# Binder variants against UPF0225 protein JT25_000820

Target, UPF0225 protein JT25_000820 (bacterial): MTTITDNTETCICGSGLHYQECCGRYHSGEHYPPTAEALMRSRFSAYARRDVDYLLNTWDTSKRPAAIDFSKETAQWQKLAIVGTKKGAAHDSKGIVEFKAFYRQDGEDYFMHEISRFVKTDSRWLYLDGVIKSAGKVAAATDTGKNAPCACGSGKKFKRCCGR

Starting binder, 87 residues: SELARYYERLAEEAEGDREALEEIMEEILEEALEDFDEGNDEDEDELFELYREIQYHFFKKFLRKLKHFTQRLLFHLRSGEYLIRRR

Backbone model:
């Protein structure tokens, strides 16, 4: 029995499109991401699929790691939320994407809130580097008000953190 | 740059004060994003590097508790460690 294909699934990057019409077009090499945001979404999907080649091939050489070893990683990426961008349009040469990435590991939900830099080299967007603004557990929230402290432990109001 | 040296001094003076260090790091990031819009690549890079250095140096205990979760997190930890070694 073959596994269920993922070509009809909604893309994990949060675009609302099916994978084959979103990040799948970038992973196959049919198209290059036209913006920094599109690249970020495709790299998140690649992390979820453990696509080492795509991650390395879309990484600026000045910061690219020698290898990525997913063999001991148990994280299951869940969703991506784009918080905002600065530049990174098709005509720009630099871009900033701020995002929250959510994953499950060992029965617990976690998040990373990051700001990442992107550069366009030879007409292709590449990931450069970034910083972590915050990271931690997402509490098992049942009744968090919009103005309550966020269950992720950031200290910010829920509506301005995980509730966005 | 003078801005990076300013924040570096503030962070050294705030050693042991977690809330002050967090505020300094937020200011560094805001300045880095403002410099990004102005197209000043040297200041932008320096401020991003300073942010990672401060985070690693002063918050490494927190970051190390997270280091076994994802390959992406491992990168941030190694980047900060690498920058500290160069200074």
């Amino acid at each position: 029995m073959t596994t269920i294909t993922d070509n009809t699934e909604t893309c994990i990057c949060g675009s609302g499109l099916h994978y084959q019409e979103c990040c799948g077009r970038y992973h196959s090499g049919e198209h290059y991401p036209p913006t920094a945001e599109a690249l970020m979404r495709s790299r998140f999907s690649a992390y979820a699929r453990r696509d080492v080649d795509y991650l390395l091939n879309t990484w600026d050489t000045s910061k690219r790691p020698a290898a990525i070893d997913f063999s001991k990683e148990t994280a299951q990426w869940q969703k991506l939320a784009i918080v905002g961008t600065k530049k990174g349009a098709a005509h720009d040469s630099k871009g900033i994407v701020e995002f929250k990435a959510f994953y499950r590991q060992d029965g617990e939900d976690y998040f990373m809130h990051e700001i990442s830099r992107f550069v366009k080299t030879d007409s292709r967007w590449l990931y450069l580097d970034g910083v972590i603004k915050s990271a931690g557990k997402v509490a098992a929230a049942t009744d968090t008000g919009k103005n309550a402290p966020c269950a992720c432990g950031s200290g910010k109001k829920f509506k301005r953190c995980c509730g966005r | 740059s003078e801005l990076a040296r300013y924040y570096e001094r503030l962070a050294e003076e705030a050693e042991g004060d977690r809330e002050a260090l967090e505020e300094i790091m937020e200011e560094i990031l805001e300045e880095a994003l403002e410099d990004f819009d102005e197209g000043n690549d040297e200041d932008e890079d320096e401020l991003f590097e300073l942010y990672r250095e401060i985070q690693y140096h002063f918050f490494k205990k927190f970051l190390r508790k997270l280091k076994h979760f994802t390959q992406r997190l491992l990168f941030h930890l190694r980047s900060g460690e690498y920058l500290i070694r160069r200074r």

Every structure and every binding outcome on this page is computed; nothing has been measured.

## Helices 2 and 3 over the target's strands

The first variant carries L33F, F48Q and L66R. Given these substitutions, binding of the target is predicted to drop below that of the parent sequence, meaning the best design so far, which stays as it is. In the parent, binder Leu33 on helix 2 lies against target Lys86, Ile96 and Ile115. Phe33 keeps the two isoleucines and adds target Arg117 and Val131. On helix 3, Phe48 covers target Ile115, Arg117 and Val131, whereas Gln48 keeps only Arg117. Residue 66, in the loop before helix 4, makes only glancing contact either way. The binder's Asp37 and Glu44 also lose salt bridges to target Lys86 and Lys94. A likely contributor is the polar Gln48, which replaces an aromatic ring over a largely nonpolar patch.

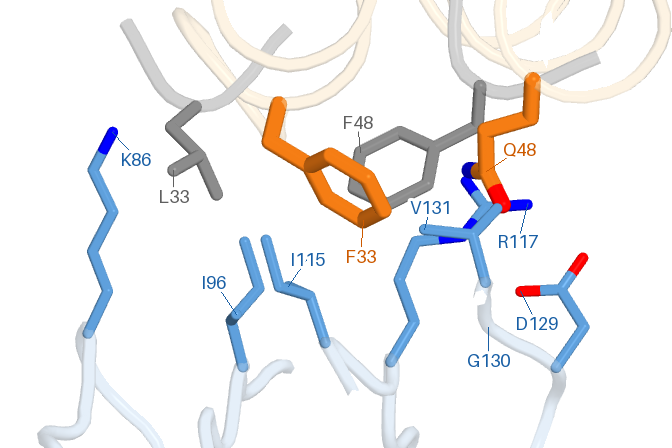
L33F and F48Q near target Lys86, Ile96, Ile115, Arg117 and Val131, with the old side chains gray, the new ones orange and the target's residues blue. Each close-up shows one of several predicted models, with close polar atoms joined by dashes; the description keeps to bonds found in a majority of the models.

In the L29E, F36L and R72V variant, the binder's predicted hold on the target is weaker, and the parent sequence is kept. Leu29 sits on helix 2 against target Ile115 and Lys133. Glu29 gains a salt bridge to Lys133 but also comes close to target Glu98, a like charge. Leu36 keeps most of Phe36's contacts with the target's lysines and Ile96, but not the one with Gly95. On helix 4, Val72 gives up Arg72's salt bridge to target Glu114. The pose shifts as well, so no single substitution can be blamed; a charge placed among Leu29's partly nonpolar contacts may be part of the cost.

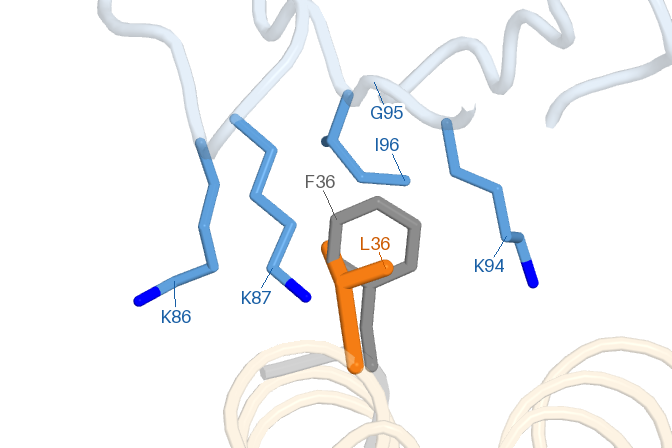
F36L beside target Lys86, Lys87, Lys94, Gly95 and Ile96.

## Helix 2 and the two ends of helix 4

After F36M and R72V, the binder is expected to hold on to the target about as tightly as the parent sequence does, so neither substitution is carried forward. Met36 keeps all of Phe36's target contacts: Lys86, Lys87, Lys94, Gly95 and Ile96. Val72 again loses the salt bridge to target Glu114 and now rests on target Ile68, Asp69 and Phe70. The pose moves, and Phe75 gains contacts with target Met40 and Phe99 while Thr70 loses Trp77 and Tyr103. Long, nonpolar methionine is probably a fair stand-in for phenylalanine at position 36.

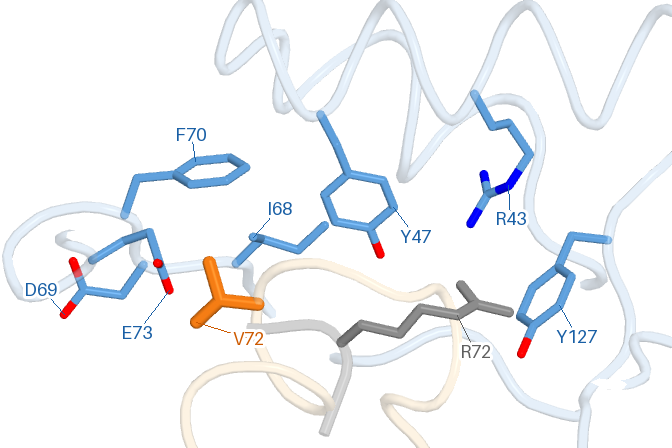
R72V near target Tyr47, Ile68, Asp69, Phe70, Glu73 and Tyr127.

Versus the parent sequence, D37E with F75P is predicted to bind equally well, and the parent is unchanged. Glu37, on helix 2, keeps Asp37's salt bridge to target Lys86 and also reaches Lys87 and Ile96. Pro75, on helix 4, stays against target Trp59 and adds Pro65. Elsewhere, Asp41 loses its salt bridge to target Lys94, and Thr70 again loses Trp77 and Tyr103. The level result fits substitutions that preserve charge at 37 and a nonpolar surface at 75.

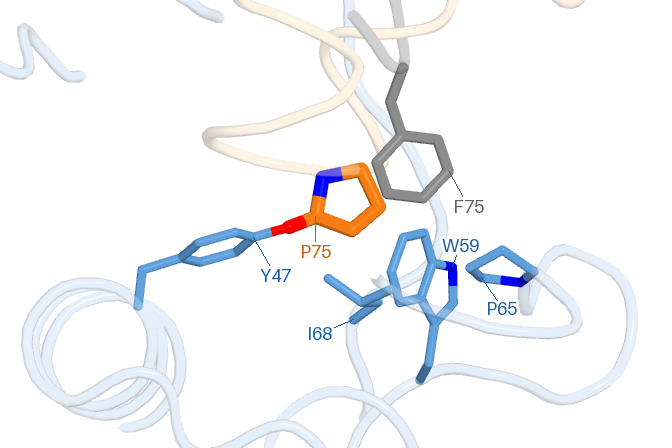
F75P near target Trp59, Pro65 and Ile68, with the old binder laid onto the new pose.

## Helix 4, its leading loop and position 52

Predicted engagement of the target by the H68G and F75R variant intensifies, and both substitutions enter the parent sequence. His68, in the loop before helix 4, only grazes target Gln105, and Gly68 has no steady target contact. Phe75 lies against target Trp59, while Arg75 merely brushes it. The pose also shifts. These contacts do not explain the gain, and the two substitutions are not separated.

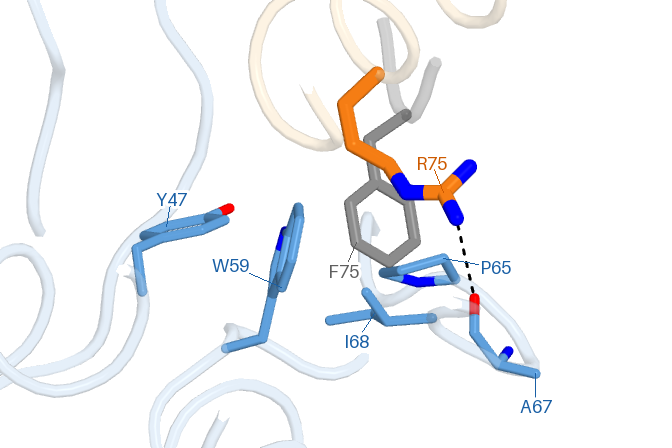
F75R near target Trp59, Pro65, Ala67 and Ile68.

Following R72H and H76Q, the target is expected to be bound as well as by the parent sequence, which remains in place. In this parent, neither Arg72 nor His76 on helix 4 has a steady target contact. His72 gains a hydrogen bond to target Glu114 and contact with Met112; Gln76 gains a hydrogen bond to target Tyr127 and contact with Ile132. Helix 2 pays for the shifted pose: Leu33 loses target Ile115, and Asp37 no longer rests on Lys86. Gains and losses may roughly cancel.

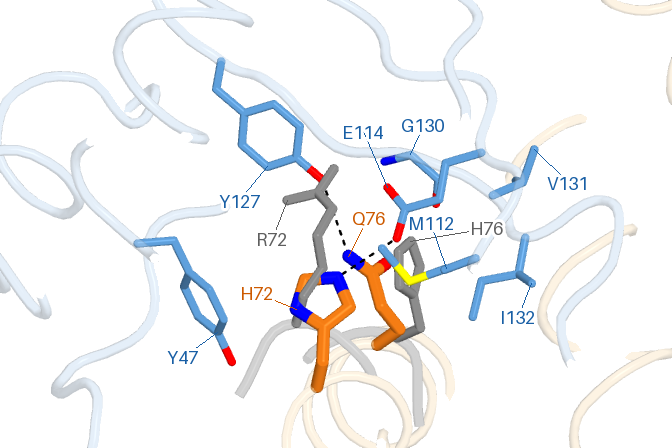
R72H and H76Q near target Met112, Glu114, Tyr127 and Ile132.

Binding of the target, given R52K and H76Q, is predicted to stay level, and the parent sequence stands. Arg52, on helix 3, forms a salt bridge with target Asp129, touches Val131 and hydrogen-bonds to the backbone of Gly130. Lys52 keeps the first two but not the hydrogen bond. Gln76 finds no steady partner in this pose. Lysine's retained positive charge is a plausible reason that little changes.

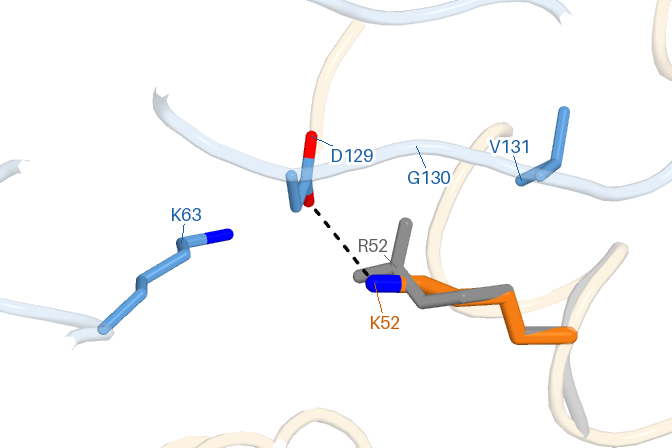
R52K near target Lys63, Asp129, Gly130 and Val131.

In the R52K and R72H variant, the binder's predicted hold on the target is unchanged, so the parent sequence is again retained. Lys52 behaves as before, holding target Asp129 and Val131 without the Gly130 hydrogen bond. This time His72 only skims target Glu114 and Tyr127. Once more, the conserved charge at position 52 probably limits any loss.

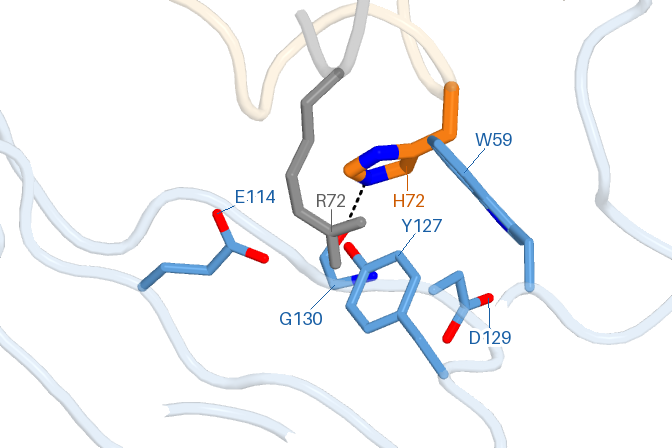
R72H near target Glu114, Tyr127 and Asp129, with the old binder laid onto the new pose.

After R52K, F69L and H76Q, the binder is expected to hold on to the target about as tightly as the parent sequence does, and nothing is carried forward. Lys52 keeps its salt bridge to target Asp129. Loop residue 69 grazes target Gln105 as either phenylalanine or leucine. Gln76 now hydrogen-bonds to target Glu114, Tyr127 and the backbone of Gly130, and it rests on Ile132. Why these added contacts bring no predicted gain is not clear from the interface.

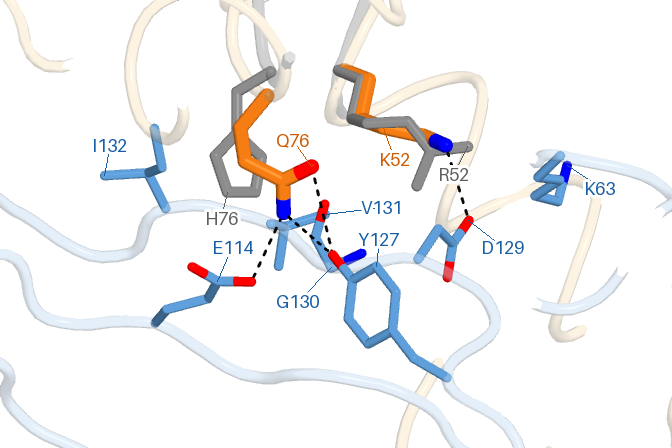
H76Q and R52K near target Glu114, Tyr127, Asp129, Gly130 and Ile132.

Versus the parent sequence, F59Y, F69L and H76Q together are predicted to bind better, and all three are adopted. Residue 59, on helix 3, has no steady target contact before or after. Leu69 skims target Tyr103 and Gln105. Gln76 makes the same hydrogen bonds to target Glu114, Tyr127 and the Gly130 backbone, and Gly68 gains a backbone hydrogen bond to target Tyr103. Gln76's polar contacts may help, but F69L and H76Q gave no gain alongside R52K, so the credit remains shared and uncertain.

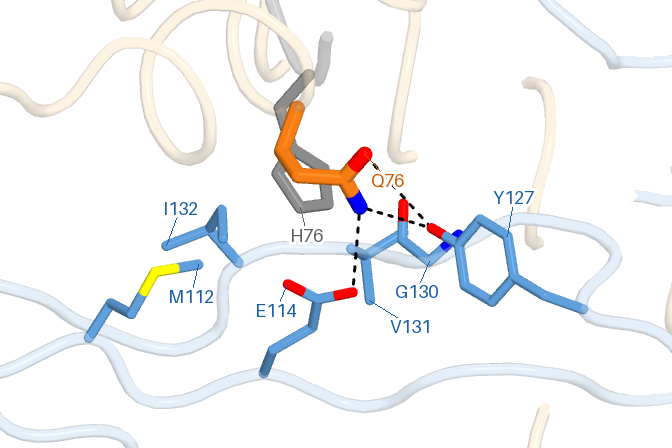
H76Q near target Met112, Glu114, Tyr127, Gly130 and Ile132.

## The helix 3 face and Leu73

Predicted engagement of the target by the Y51G, Q55V and L73T variant wanes severely, and the parent sequence is kept. Tyr51 and Gln55 both sit on helix 3, where their side chains hydrogen-bond to the backbone of target Ile132. Gly51 and Val55 lose those bonds and leave only glancing contacts. On helix 4, Leu73 touches target Met112, Ile132 and Ala135, while the smaller, more polar Thr73 keeps only Ile132. A new salt bridge from Glu26 to target Lys133 does not offset this. The lost hydrogen bonds and nonpolar contact probably both matter, though their shares are unknown.

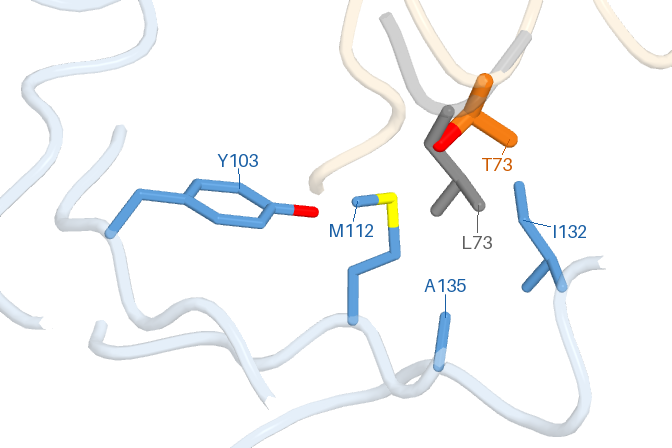
L73T near target Met112, Ile132 and Ala135.

Following D45E and F48L, the target is expected to be bound far worse than by the parent sequence, which is retained. Both residues are on helix 3. Asp45 has a salt bridge to target Arg117, and Phe48 lies against target Ile96, Arg117 and Val131. The model does not settle on a dependable placement for the variant, so its new contacts cannot be read. Glutamate keeps the charge, which makes the loss of Phe48's aromatic bulk a reasonable suspect, but the pair was never split.

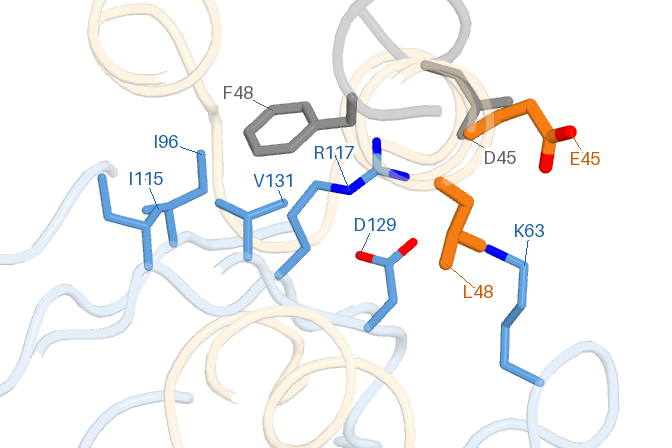
F48L and D45E near target Ile96, Ile115, Arg117 and Val131, with the variant laid onto the earlier design's pose.

## Positions 52 and 53

Binding of the target, given R52K and E53I, is predicted to rise, and both substitutions join the parent sequence. Lys52 keeps the salt bridge to target Asp129 and the contact with Val131, and also rests on Asp129. Ile53, like Glu53, has no steady target contact. Binder Asp45 is no longer close to target Asp129, and easing that like-charge contact may help. R52K was level in its earlier combinations, so it cannot be credited alone.

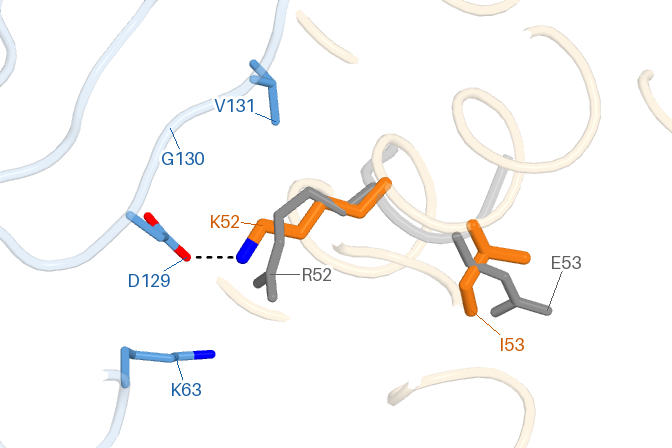
R52K and E53I near target Lys63, Asp129, Gly130 and Val131.

## The acidic flank and the outer part of helix 4

In the D41N and K67D variant, the binder's predicted hold on the target is weaker, so the parent sequence stays. Asp41, on helix 3, has a salt bridge to target Lys94; Asn41 has only a hydrogen bond. Loop residue 67 has glancing contact in both forms, first with target Tyr110 and then with Gln105. In the shifted pose, binder Asp45 and Glu49 both sit near target Asp129, and Gly68 loses its backbone hydrogen bond to Tyr103. Swapping a charged partner of lysine for a neutral one is a plausible part of the loss.

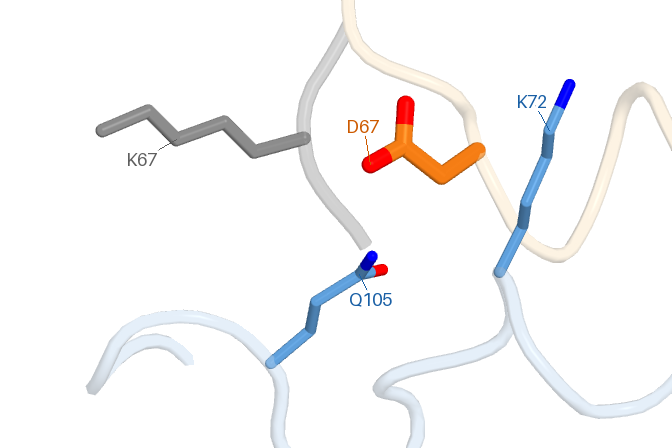
K67D near target Lys72 and Gln105, with the old binder laid onto the new pose.

After R18F and R75M, the binder is expected to hold on to the target more loosely than the parent sequence does, and neither is adopted. Residue 18, on helix 2, has no steady target contact in either form. Arg75 has by now settled against target Trp59 and Pro65, with a hydrogen bond to the backbone of Ala67. Met75 keeps Trp59 and gains Ile68, but loses Pro65 and the hydrogen bond, which its nonpolar side chain is poorly suited to replace. That loss may contribute.

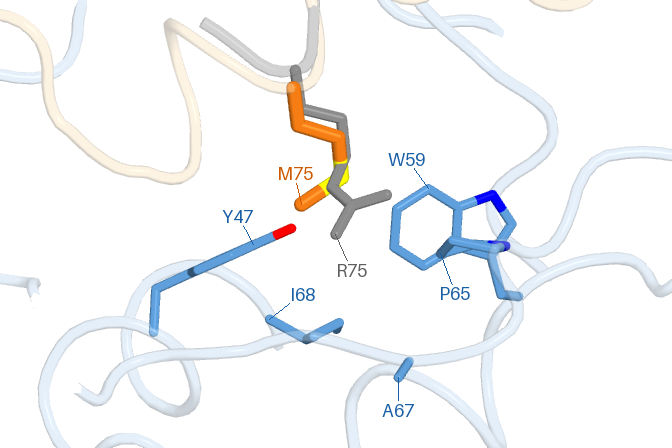
R75M near target Trp59, Pro65, Ala67 and Ile68.

The parent sequence at this point is the overall best, predicted to bind far better than the starting binder. It carries R52K, E53I, F59Y, H68G, F69L, F75R and H76Q.

Final binder: SELARYYERLAEEAEGDREALEEIMEEILEEALEDFDEGNDEDEDELFELYKIIQYHFYKKFLRKLKGLTQRLLRQLRSGEYLIRRR

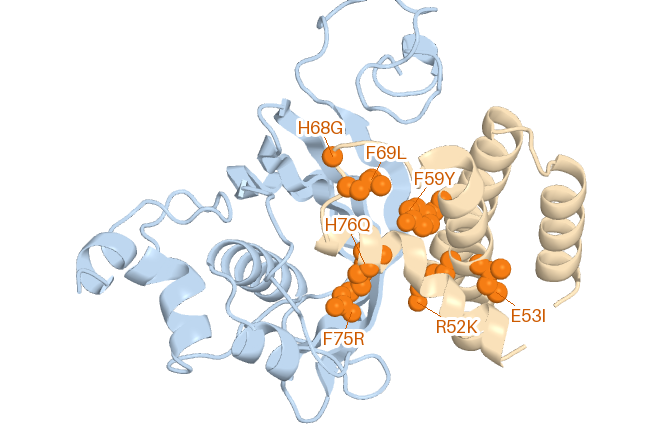
The whole final complex, with the target pale blue, the binder pale orange and the side chains that differ from the start shown as orange spheres.

## What this target wants from a binder

The predictions favor a nonpolar strip with acidic residues beside it. Leu29, Leu33 and Phe36 on helix 2, Phe48 on helix 3 and Leu73 on helix 4 cover target residues that include Ile96, Met112, Ile115, Val131 and Ile132. Phe48 deserves the most caution, since both variants that replace it are predicted to lose binding, though always with other changes. Position 36 seems to accept methionine.

Around that strip, Asp37, Asp41, Glu44 and Asp45 answer the target's Lys86, Lys94 and Arg117. Keeping these acidic is the safer choice, while staying clear of target Glu98 and Asp129. Position 52 wants a positive charge for Asp129, and either arginine or lysine serves.

Tyr51 and Gln55 are best kept for their hydrogen bonds to the Ile132 backbone. On helix 4, Arg75 suits Trp59, Pro65 and the Ala67 backbone, and Gln76 suits Glu114, Tyr127 and the Gly130 backbone, although neither gain was isolated. Arg72 pairs with Glu114 in the final model, but earlier replacements there were often level, so its importance is unsettled.